# Substitutions in a nanobody against a bacterial carrier domain-containing protein

Target, a bacterial carrier domain-containing protein: MTEILLKIINEILDRNGKESLQTLDVQLSLRNDLGFDSLDLAVLTVKIEDQFGIDIFQNGIVDKVYEIINVVSRSE

Starting nanobody (each chain is numbered sequentially): QVQLVESGGGLVQPGGSLRLSCAASGFTSSIATVAWFRQAPGKEREGVSWLRSRSGSTTYVDSVKDRFTISRHNANNTVYLQMNMLKPEDTAIYYCAALSRVGSYSRGRYDFYWGQGTQVTVSS

Backbone model:
Amino acid sequence: MTEILLKIINEILDRNGKESLQTLDVQLSLRNDLGFDSLDLAVLTVKIEDQFGIDIFQNGIVDKVYEIINVVSRSE
Amino acid sequence: QVQLVESGGGLVQPGGSLRLSCAASGFTSSIATVAWFRQAPGKEREGVSWLRSRSGSTTYVDSVKDRFTISRHNANNTVYLQMNMLKPEDTAIYYCAALSRVGSYSRGRYDFYWGQGTQVTVSS
């Protein structure tokens, strides 16, 4: 689960020309720490939906990695 | 060839309403998301609202929630943004965007397609 989420985040970072993460720090901010813009967030939601069948924005726009994990964990 | 065409922009007074349309054509792969973005003068392009095609669920940034409604009309392959209670800070070029899956077996590849934009100006 967490390995798959790390891979998804790294795919987006790679497209942005940024270094991949080795570990997934749950306190990271998608916008402020990883530099995701609104386009990156849209891609993220689609990748998560395709992988887990879950809408991570169902309770509003998320920013912290732990918020994603919480949504994915609750829907299983 | 893939095309997205926006329409419905214009000049409107504060408190007014506009309905933007996005007509999509030429897609050979499935559309995963249709979204509206906007770019105000001197600012980065930002997301406003998203419609996910599989689930039909919708998402809005807080600044437009309860004022804007994204919807889809499948018969004419058109997505709408109904904008109510418009404010001067909503002034921007509004872009329709579609996120399309690349190929039937590749879940990791997505292409983003953009319209040309339509100007919305909210001013007294």
């Amino acid at each position: 689960m967490t390995e798959i989420l790390l891979k998804i985040i790294n795919e987006i970072l790679d497209r942005n020309g940024k270094e991949s993460l080795q570990t997934l720090d749950v306190q990271l901010s998608l916008r402020n720490d990883l530099g995701f813009d609104s386009l990156d967030l849209a891609v993220l939601t689609v990748k998560i939906e395709d992988q887990f069948g879950i809408d991570i924005f169902q309770n509003g726009i998320v920013d912290k990695v732990y918020e994603i994990i919480n949504v994915v964990s609750r829907s299983e | 060839q893939v095309q997205l065409v926006e329409s419905g922009g214009g000049l409107v007074q504060p408190g007014g309403s506009l309905r933007l349309s996005c007509a999509a054509s030429g897609f050979t792969s499935s559309i995963a998301t249709v979204a509206w973005f906007r770019q105000a003068p001197g600012k980065e392009r930002e997301g406003v609202s998203w419609l996910r095609s599989r689930s039909g669920s919708t998402t809005y940034v807080d600044s437009v929630k309860d004022r804007f409604t994204i919807s889809r009309h499948n018969a004419n392959n058109t997505v709408y943004l109904q904008m109510n209670m418009l404010k001067p800070e909503d002034t921007a070029i509004y872009y329709c965007a579609a996120l399309s899956r690349v190929g039937s077996y590749s879940r990791g590849r997505y292409d983003f397609y953009w319209g040309q934009g339509t100007q919305v100006t909210v001013s007294s």

All structures and outcomes here come from computational prediction, not from measured affinities.

## Ser57Arg/Asp111Glu

Ser57Arg in CDR2 and Asp111Glu in CDR3 together leave computed binding essentially unchanged. Binder Ser57 hydrogen-bonds to target Asp55, whereas the longer arginine lies against Asp55 and Gln58, and binder Arg52 stops packing against Asp55. Neither acid at binder position 111 holds a steady contact. The changes around Asp55 may simply offset one another, and the starting design remains the parent.

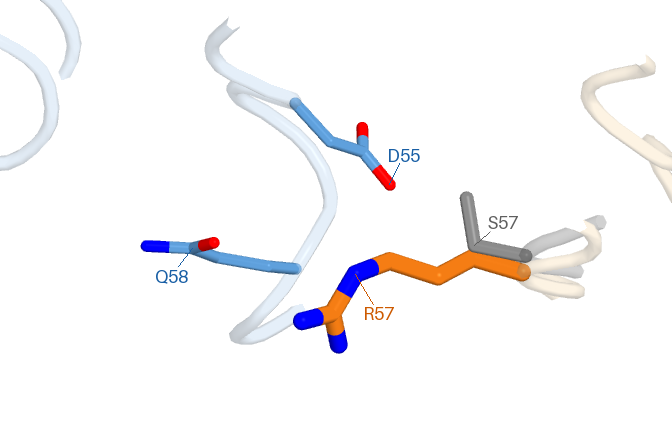
Ser57Arg beside target Asp55 and Gln58, with the old side chain gray, the new one orange and target residues blue. In every panel, a dashed line is a polar contact in that particular model; the description keeps to bonds found in a majority of the models.

## Phe112Tyr

Phe112Tyr, in CDR3, makes no appreciable difference to the modelled interface. The binder's phenylalanine covers the nonpolar target residues Leu39, Ala42 and Val43. Tyrosine keeps Leu39 and Val43 but exchanges Ala42 for Arg15, while framework Trp114 loses Leu39. The patch appears to tolerate the added hydroxyl without benefiting from it, and the parent is retained.

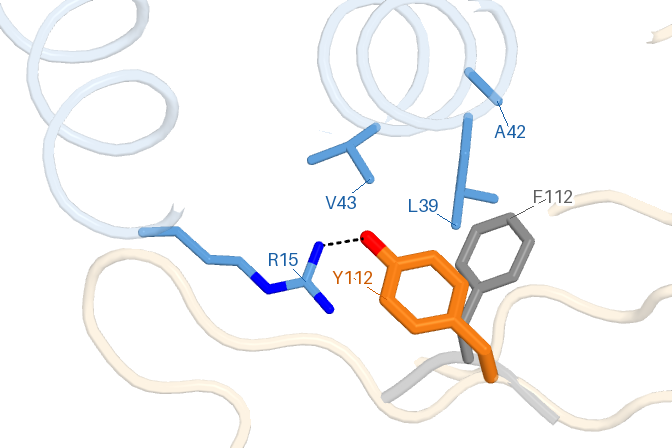
Phe112Tyr with target Arg15, Leu39, Ala42 and Val43.

## Ser104Tyr

With Ser104Tyr in CDR3, the candidate is about as likely to bind as the parent, by the model. Neither side chain makes a lasting contact with the target, so the aromatic ring adds bulk without finding a partner. Framework Val61 loses its contact with target Ile61, at no evident cost. The substitution is not kept.

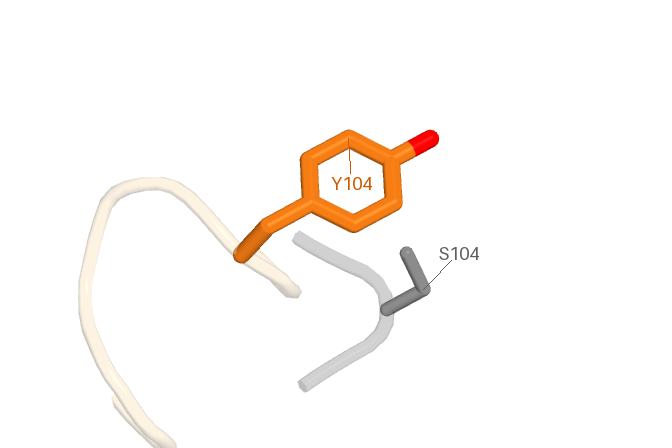
Ser104Tyr, with the old binder laid onto the new pose and no target residue near enough to draw.

## Arg54Asp/Gly108Glu

Arg54Asp in CDR2, combined with Gly108Glu in CDR3, is predicted to diminish binding. In the parent, Arg54 forms a salt bridge with target Asp50, and the Gly108 backbone hydrogen-bonds to target Lys47. The candidate cannot be placed reliably on the target. Aspartate could be repelled by Asp50, and replacing glycine could restrict the loop, but these effects cannot be separated. Neither substitution is kept.

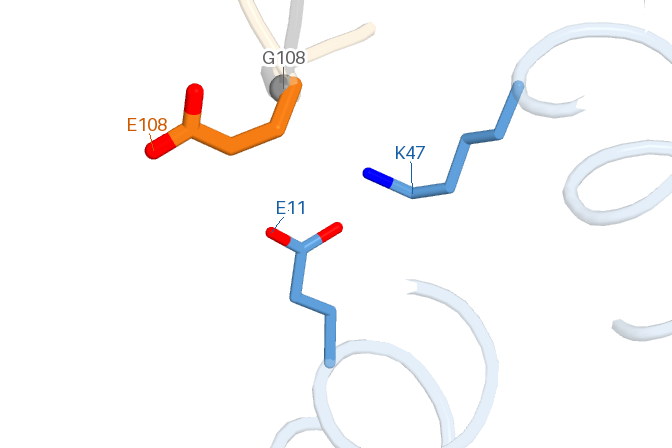
Gly108Glu with target Glu11 and Lys47.

## Ser57Arg/Arg109Asp/Asp111Glu/Phe112Trp

When Ser57Arg in CDR2 is joined by Arg109Asp, Asp111Glu and Phe112Trp in CDR3, the modelled interface improves. Binder Arg57 replaces the serine's hydrogen bond to target Asp55 with packing, which Arg52 gives up. Glu111 gains a salt bridge to target Arg15, and Trp112 covers Leu39 and Ala42 but not Val43. Position 109 has no steady partner before or after.

Since Ser57Arg/Asp111Glu was neutral, the gain probably requires Asp109, Trp112 or both, although no single substitution can be credited. This candidate becomes the parent.

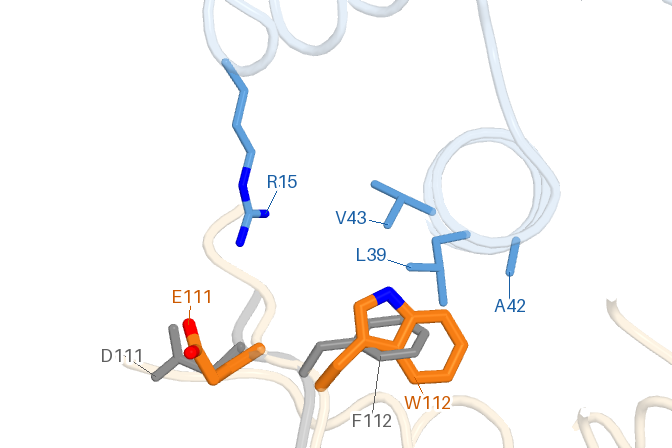
Phe112Trp and Asp111Glu with target Arg15, Leu39, Ala42 and Val43.

## Leu99Val

Computed binding goes down with Leu99Val in CDR3. The binder's leucine spans target Val43 and Val46, while the shorter valine reaches only Val43. Binder Trp112 also shifts from Ala42 to Val43. Valine is still hydrophobic, so the likely problem is insufficient reach across this nonpolar helix face. Leu99 stays.

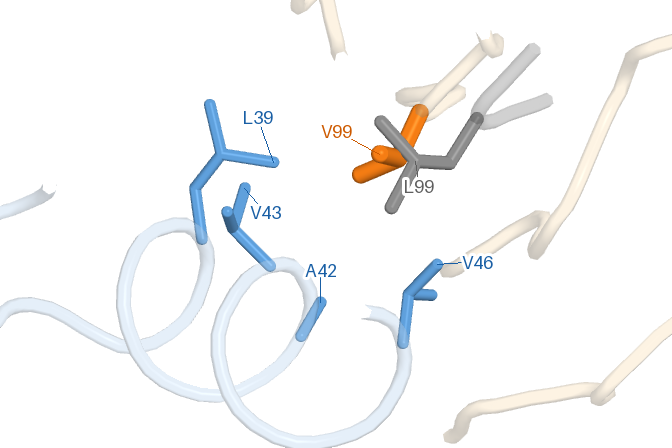
Leu99Val with target Leu39, Ala42, Val43 and Val46.

## Arg52Tyr

Arg52Tyr, in CDR2, is expected to enhance affinity. The arginine forms a salt bridge with target Asp55 and rests on Phe57, whereas tyrosine settles against Ala42 and Thr45 on the helix. Binder Ser55 now packs against and hydrogen-bonds to Asp55. Binder Trp50 moves from target Ile61 to Ser38, which framework Phe37 and Gly47 release.

The ring may suit this spot because it covers small helical side chains while Ser55 supplies a polar partner for Asp55. Tyr52 is carried forward.

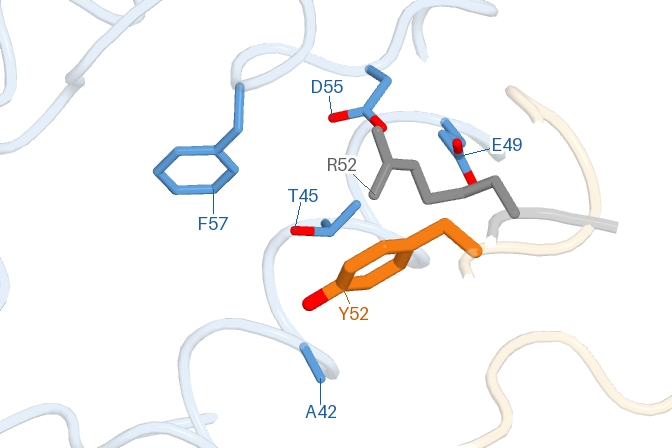
Arg52Tyr with target Ala42, Thr45, Glu49, Asp55 and Phe57.

## Thr58Ile

The CDR2 substitution Thr58Ile is predicted to boost binding. Neither threonine nor isoleucine contacts the target consistently, so direct packing does not explain the result. Binder Ser55 gains a backbone hydrogen bond to target Gln58, which suggests an indirect effect on the way the loop sits. Ile58 enters the parent.

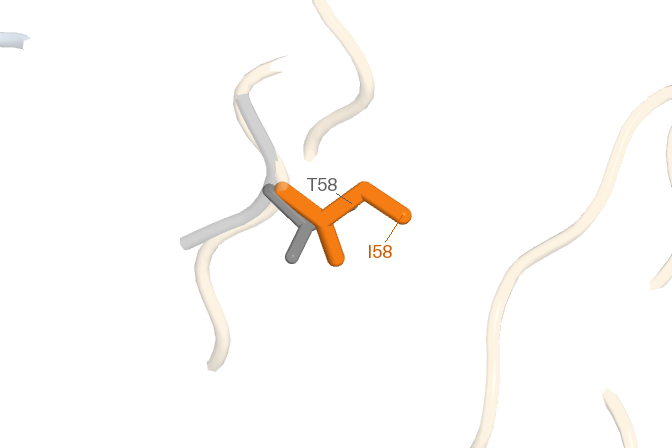
Thr58Ile, with no target residue close enough to be drawn.

## Arg54Glu/Arg57Tyr

The modelled interface deteriorates sharply with Arg54Glu/Arg57Tyr, both in CDR2. In the parent, Arg54 lies against target Glu49 and hydrogen-bonds to its backbone. Arg57 forms a salt bridge with Asp55 and packs against that residue, Phe57 and Gln58. No dependable binding pose emerges for the candidate. Removing positive charge and adding an acid beside an acidic surface is a plausible cause, though the share of each substitution is unknown. The parent stands.

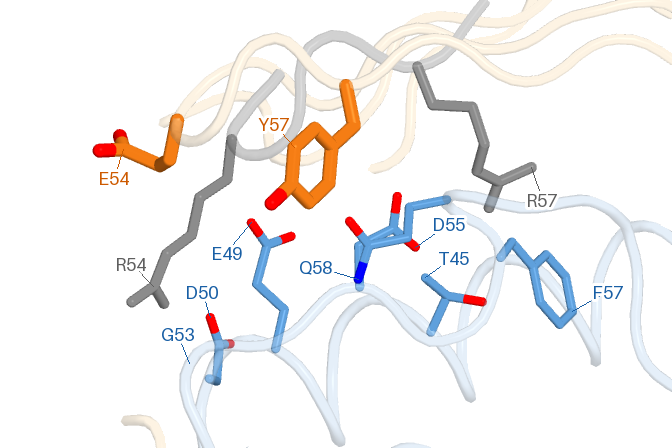
Arg57Tyr and Arg54Glu near target Glu49, Asp50, Asp55, Phe57 and Gln58.

## Ala32Pro

Ala32Pro in CDR1 makes the candidate much less likely to bind, by the model. The binder's alanine touches target Val46, but proline makes no steady contact. Binder Trp112 loses its hydrogen bond to the Leu39 backbone, and Ser55 exchanges its backbone hydrogen bond to Gln58 for a different hydrogen bond to that residue. With its present neighbors, the rigid proline may seat CDR1 poorly against the helix. The candidate is discarded.

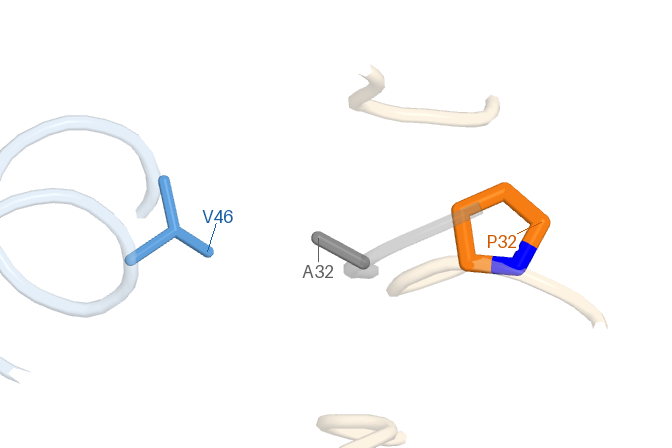
Ala32Pro with target Val46.

## Ala32Ser/Asp109Ser/Tyr110His/Trp112Tyr

Ala32Ser in CDR1, together with Asp109Ser, Tyr110His and Trp112Tyr in CDR3, is expected to reduce affinity greatly. In the parent, Ala32 touches target Val46, and Asp109 has by now formed salt bridges with Arg15 and Lys47. Tyr110 lies across Val46, Lys47 and Asp50, hydrogen-bonding to Asp50 and, through its backbone, to Arg15. Trp112 covers Leu39 and Ala42 and hydrogen-bonds to the Leu39 backbone.

The candidate's placement is too uncertain to assign contacts. Smaller aromatic groups and a more polar position 32 may cover the helix poorly, but no individual cause is isolated. None of these substitutions is kept.

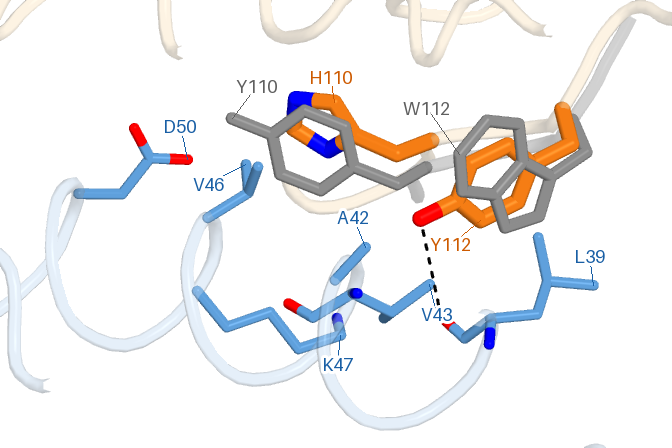
Tyr110His and Trp112Tyr with target Leu39, Ala42, Val43, Val46, Lys47 and Asp50.

## Trp112Phe

Restoring the original CDR3 residue with Trp112Phe lowers computed binding. Phenylalanine contacts target Leu39 and Val43 in place of Leu39 and Ala42, and it lacks the indole NH that can hydrogen-bond to the Leu39 backbone. Binder Trp50 picks up Leu39 and Ala42, Arg57 stops packing against Asp55, and Ser55 again changes its bond to Gln58. Tryptophan's combination of a broad ring and a well-placed donor probably accounts for its advantage, and it is retained.

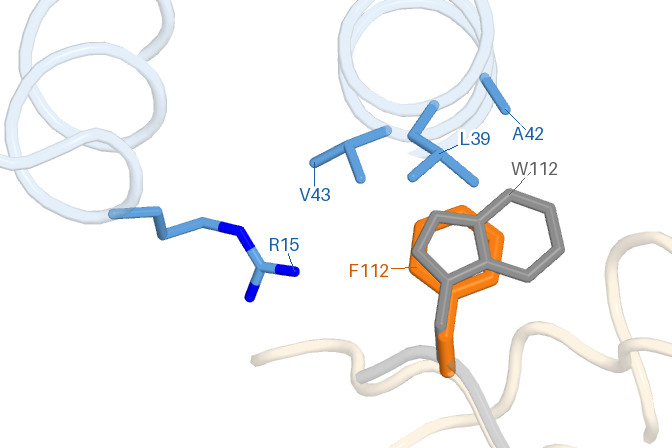
Trp112Phe with target Arg15, Leu39, Ala42 and Val43.

## Ala32Pro/Thr33Ile

With Ala32Pro/Thr33Ile in CDR1, computed binding goes up. Proline now preserves the contact that alanine makes with target Val46. Binder Thr33 only grazes Val46, whereas isoleucine packs against both Val46 and Ala42. Binder Tyr52 withdraws from Ala42 and Thr45, while Arg54 moves its hydrogen bond from the Glu49 backbone to the Val46 backbone and gains a salt bridge with Glu49.

Ala32Pro alone was strongly unfavorable in the same parent, so adding Ile33 reverses the outcome, perhaps by anchoring the loop on the hydrophobic patch. Ile33 is not tested alone, leaving proline's contribution open. Both are carried forward.

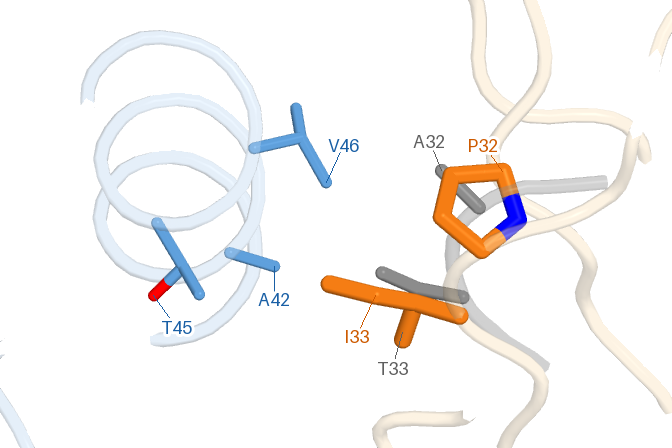
Thr33Ile and Ala32Pro with target Ala42, Thr45 and Val46.

## Tyr52Ser

Tyr52Ser, in CDR2, is predicted to diminish binding. In this parent the tyrosine only brushes target Thr45 and Asp55, and serine brushes Asp55 alone. Binder Ser55 trades its backbone hydrogen bond to Gln58 for another kind, and Arg57 comes to rest against Gln58. Such faint direct contacts explain little, but the ring may fill space or support the loop better than either serine or the original arginine. Tyr52 stays.

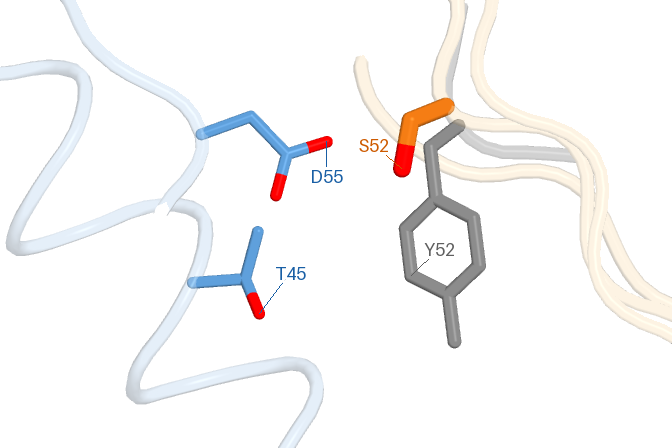
Tyr52Ser with target Thr45 and Asp55.

## Arg57Glu/Arg101Asn/Asp109Arg/Trp112Ile

Computed binding falls steeply with Arg57Glu in CDR2 plus Arg101Asn, Asp109Arg and Trp112Ile in CDR3. The parent pairs Arg57 with target Asp55, Arg101 with Asp50, and Asp109 with Arg15 and Lys47, while Trp112 covers Leu39 and Ala42. The model finds no credible arrangement for the new complex. The substitutions reverse or remove complementary charges and eliminate the indole, any of which could contribute. The parent is unchanged.

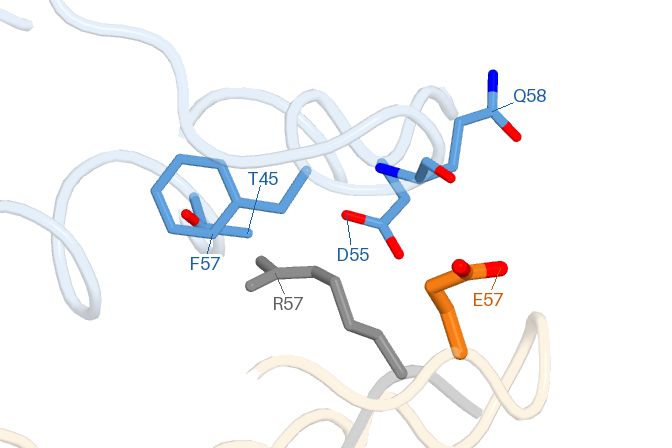
Arg57Glu with target Thr45, Asp55, Phe57 and Gln58.

## Pro32Val/Arg54Pro/Ser55Val/Trp112Phe

Pro32Val/Arg54Pro/Ser55Val/Trp112Phe, which spans all three CDRs, is far less likely to bind, by the model. In the parent, Pro32 touches target Val46, Arg54 bonds to Glu49, Asp50 and the Val46 backbone, Ser55 hydrogen-bonds to Asp55 and Gln58, and Trp112 holds Leu39. The candidate's pose is unresolved. Proline and valine side chains cannot reproduce the polar bonds of CDR2, and Trp112Phe was already unfavorable alone, so several losses may accumulate. The set is dropped.

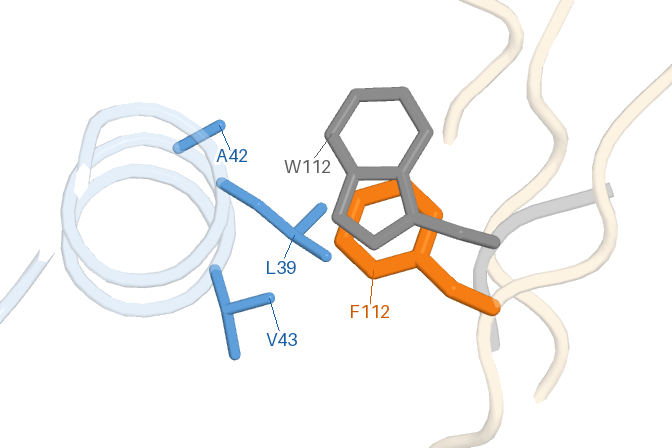
Trp112Phe with target Leu39, Ala42 and Val43.

## Arg54Gly

The modelled interface deteriorates with Arg54Gly in CDR2. Arginine forms salt bridges with target Glu49 and Asp50 and hydrogen-bonds to the Val46 backbone, whereas glycine scarcely meets Glu49. Binder Ser55 also loses its backbone bond to Gln58. New contacts from binder Tyr52 to Thr45 and from Glu111 to Arg15 do not compensate. A long, basic side chain appears to suit this acidic site, consistent with the grouped substitutions to aspartate, glutamate and proline. Arg54 is retained.

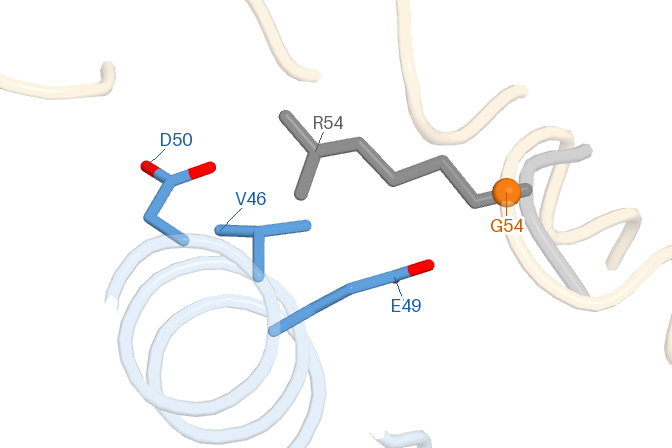
Arg54Gly with target Val46, Glu49 and Asp50.

## Arg57Thr

Arg57Thr, in CDR2, is expected to reduce affinity substantially. Threonine hydrogen-bonds to target Asp55 but lacks the arginine's salt bridge to it and its contact with Phe57. Binder Ser55 loses its backbone bond to Gln58, while Tyr52 regains Thr45. Charge and reach both seem valuable here. Because Ser57Arg/Asp111Glu was neutral in the starting design, that value may have grown once Arg52 no longer paired with Asp55. Arg57 stays.

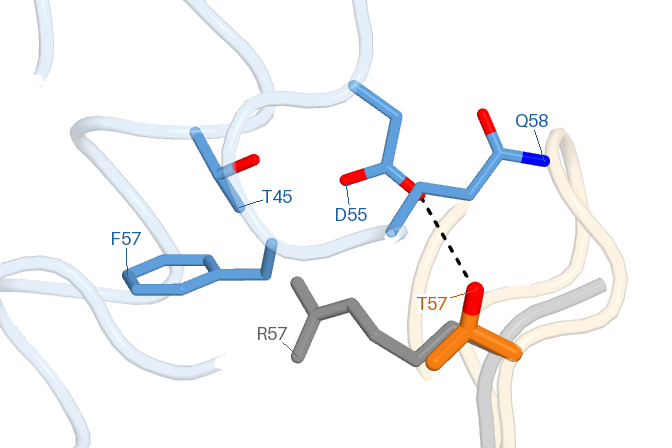
Arg57Thr with target Thr45, Asp55, Phe57 and Gln58.

## Asp109Ser

Predicted affinity is about the same with Asp109Ser in CDR3. The binder's aspartate forms salt bridges with target Arg15 and Lys47, and serine has no steady partner. The lost contacts do not account for this outcome, although exposed ion pairs often contribute little because water competes for them. The parent keeps Asp109.

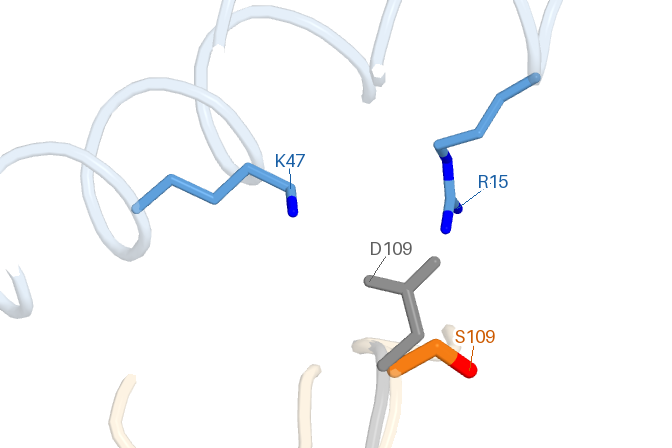
Asp109Ser with target Arg15 and Lys47.

## Final design and target preferences

The best design carries Ala32Pro/Thr33Ile/Arg52Tyr/Ser57Arg/Thr58Ile/Arg109Asp/Asp111Glu/Phe112Trp. Its interface is modelled with confidence, and it is predicted to bind far better than the starting nanobody.

Final sequence: QVQLVESGGGLVQPGGSLRLSCAASGFTSSIPIVAWFRQAPGKEREGVSWLYSRSGRITYVDSVKDRFTISRHNANNTVYLQMNMLKPEDTAIYYCAALSRVGSYSRGDYEWYWGQGTQVTVSS

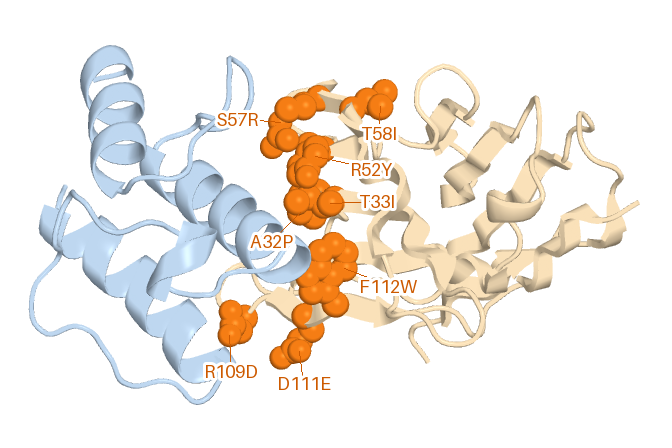
The final complex, with the target pale blue, the binder pale orange and side chains that differ from the start as orange spheres.

The predictions favor close hydrophobic coverage of target Leu39, Ala42, Val43 and Val46. On the binder, this means isoleucine at 33 beside Pro32, the reach of leucine at 99, and tryptophan at 112, which also hydrogen-bonds to the Leu39 backbone. Framework Phe37 and Trp114 add packing against Leu39, and Tyr110 links Val46 to Lys47 and Asp50.

For the target's acidic Glu49, Asp50 and Asp55, the predictions favor arginine at binder positions 54 and 57. Arg101 and the hydrogen-bonding Ser55 also serve this region, though neither is varied alone. Tyr52 and Ile58 are preferred despite little or no direct contact, whereas the salt bridges of Asp109 appear dispensable.

The predictions argue against shortening binder residues 52, 54, 57, 99 or 112, and against introducing Pro32 without Ile33. Acids at 54 or 57 also look unfavorable, although that evidence comes only from combined substitutions.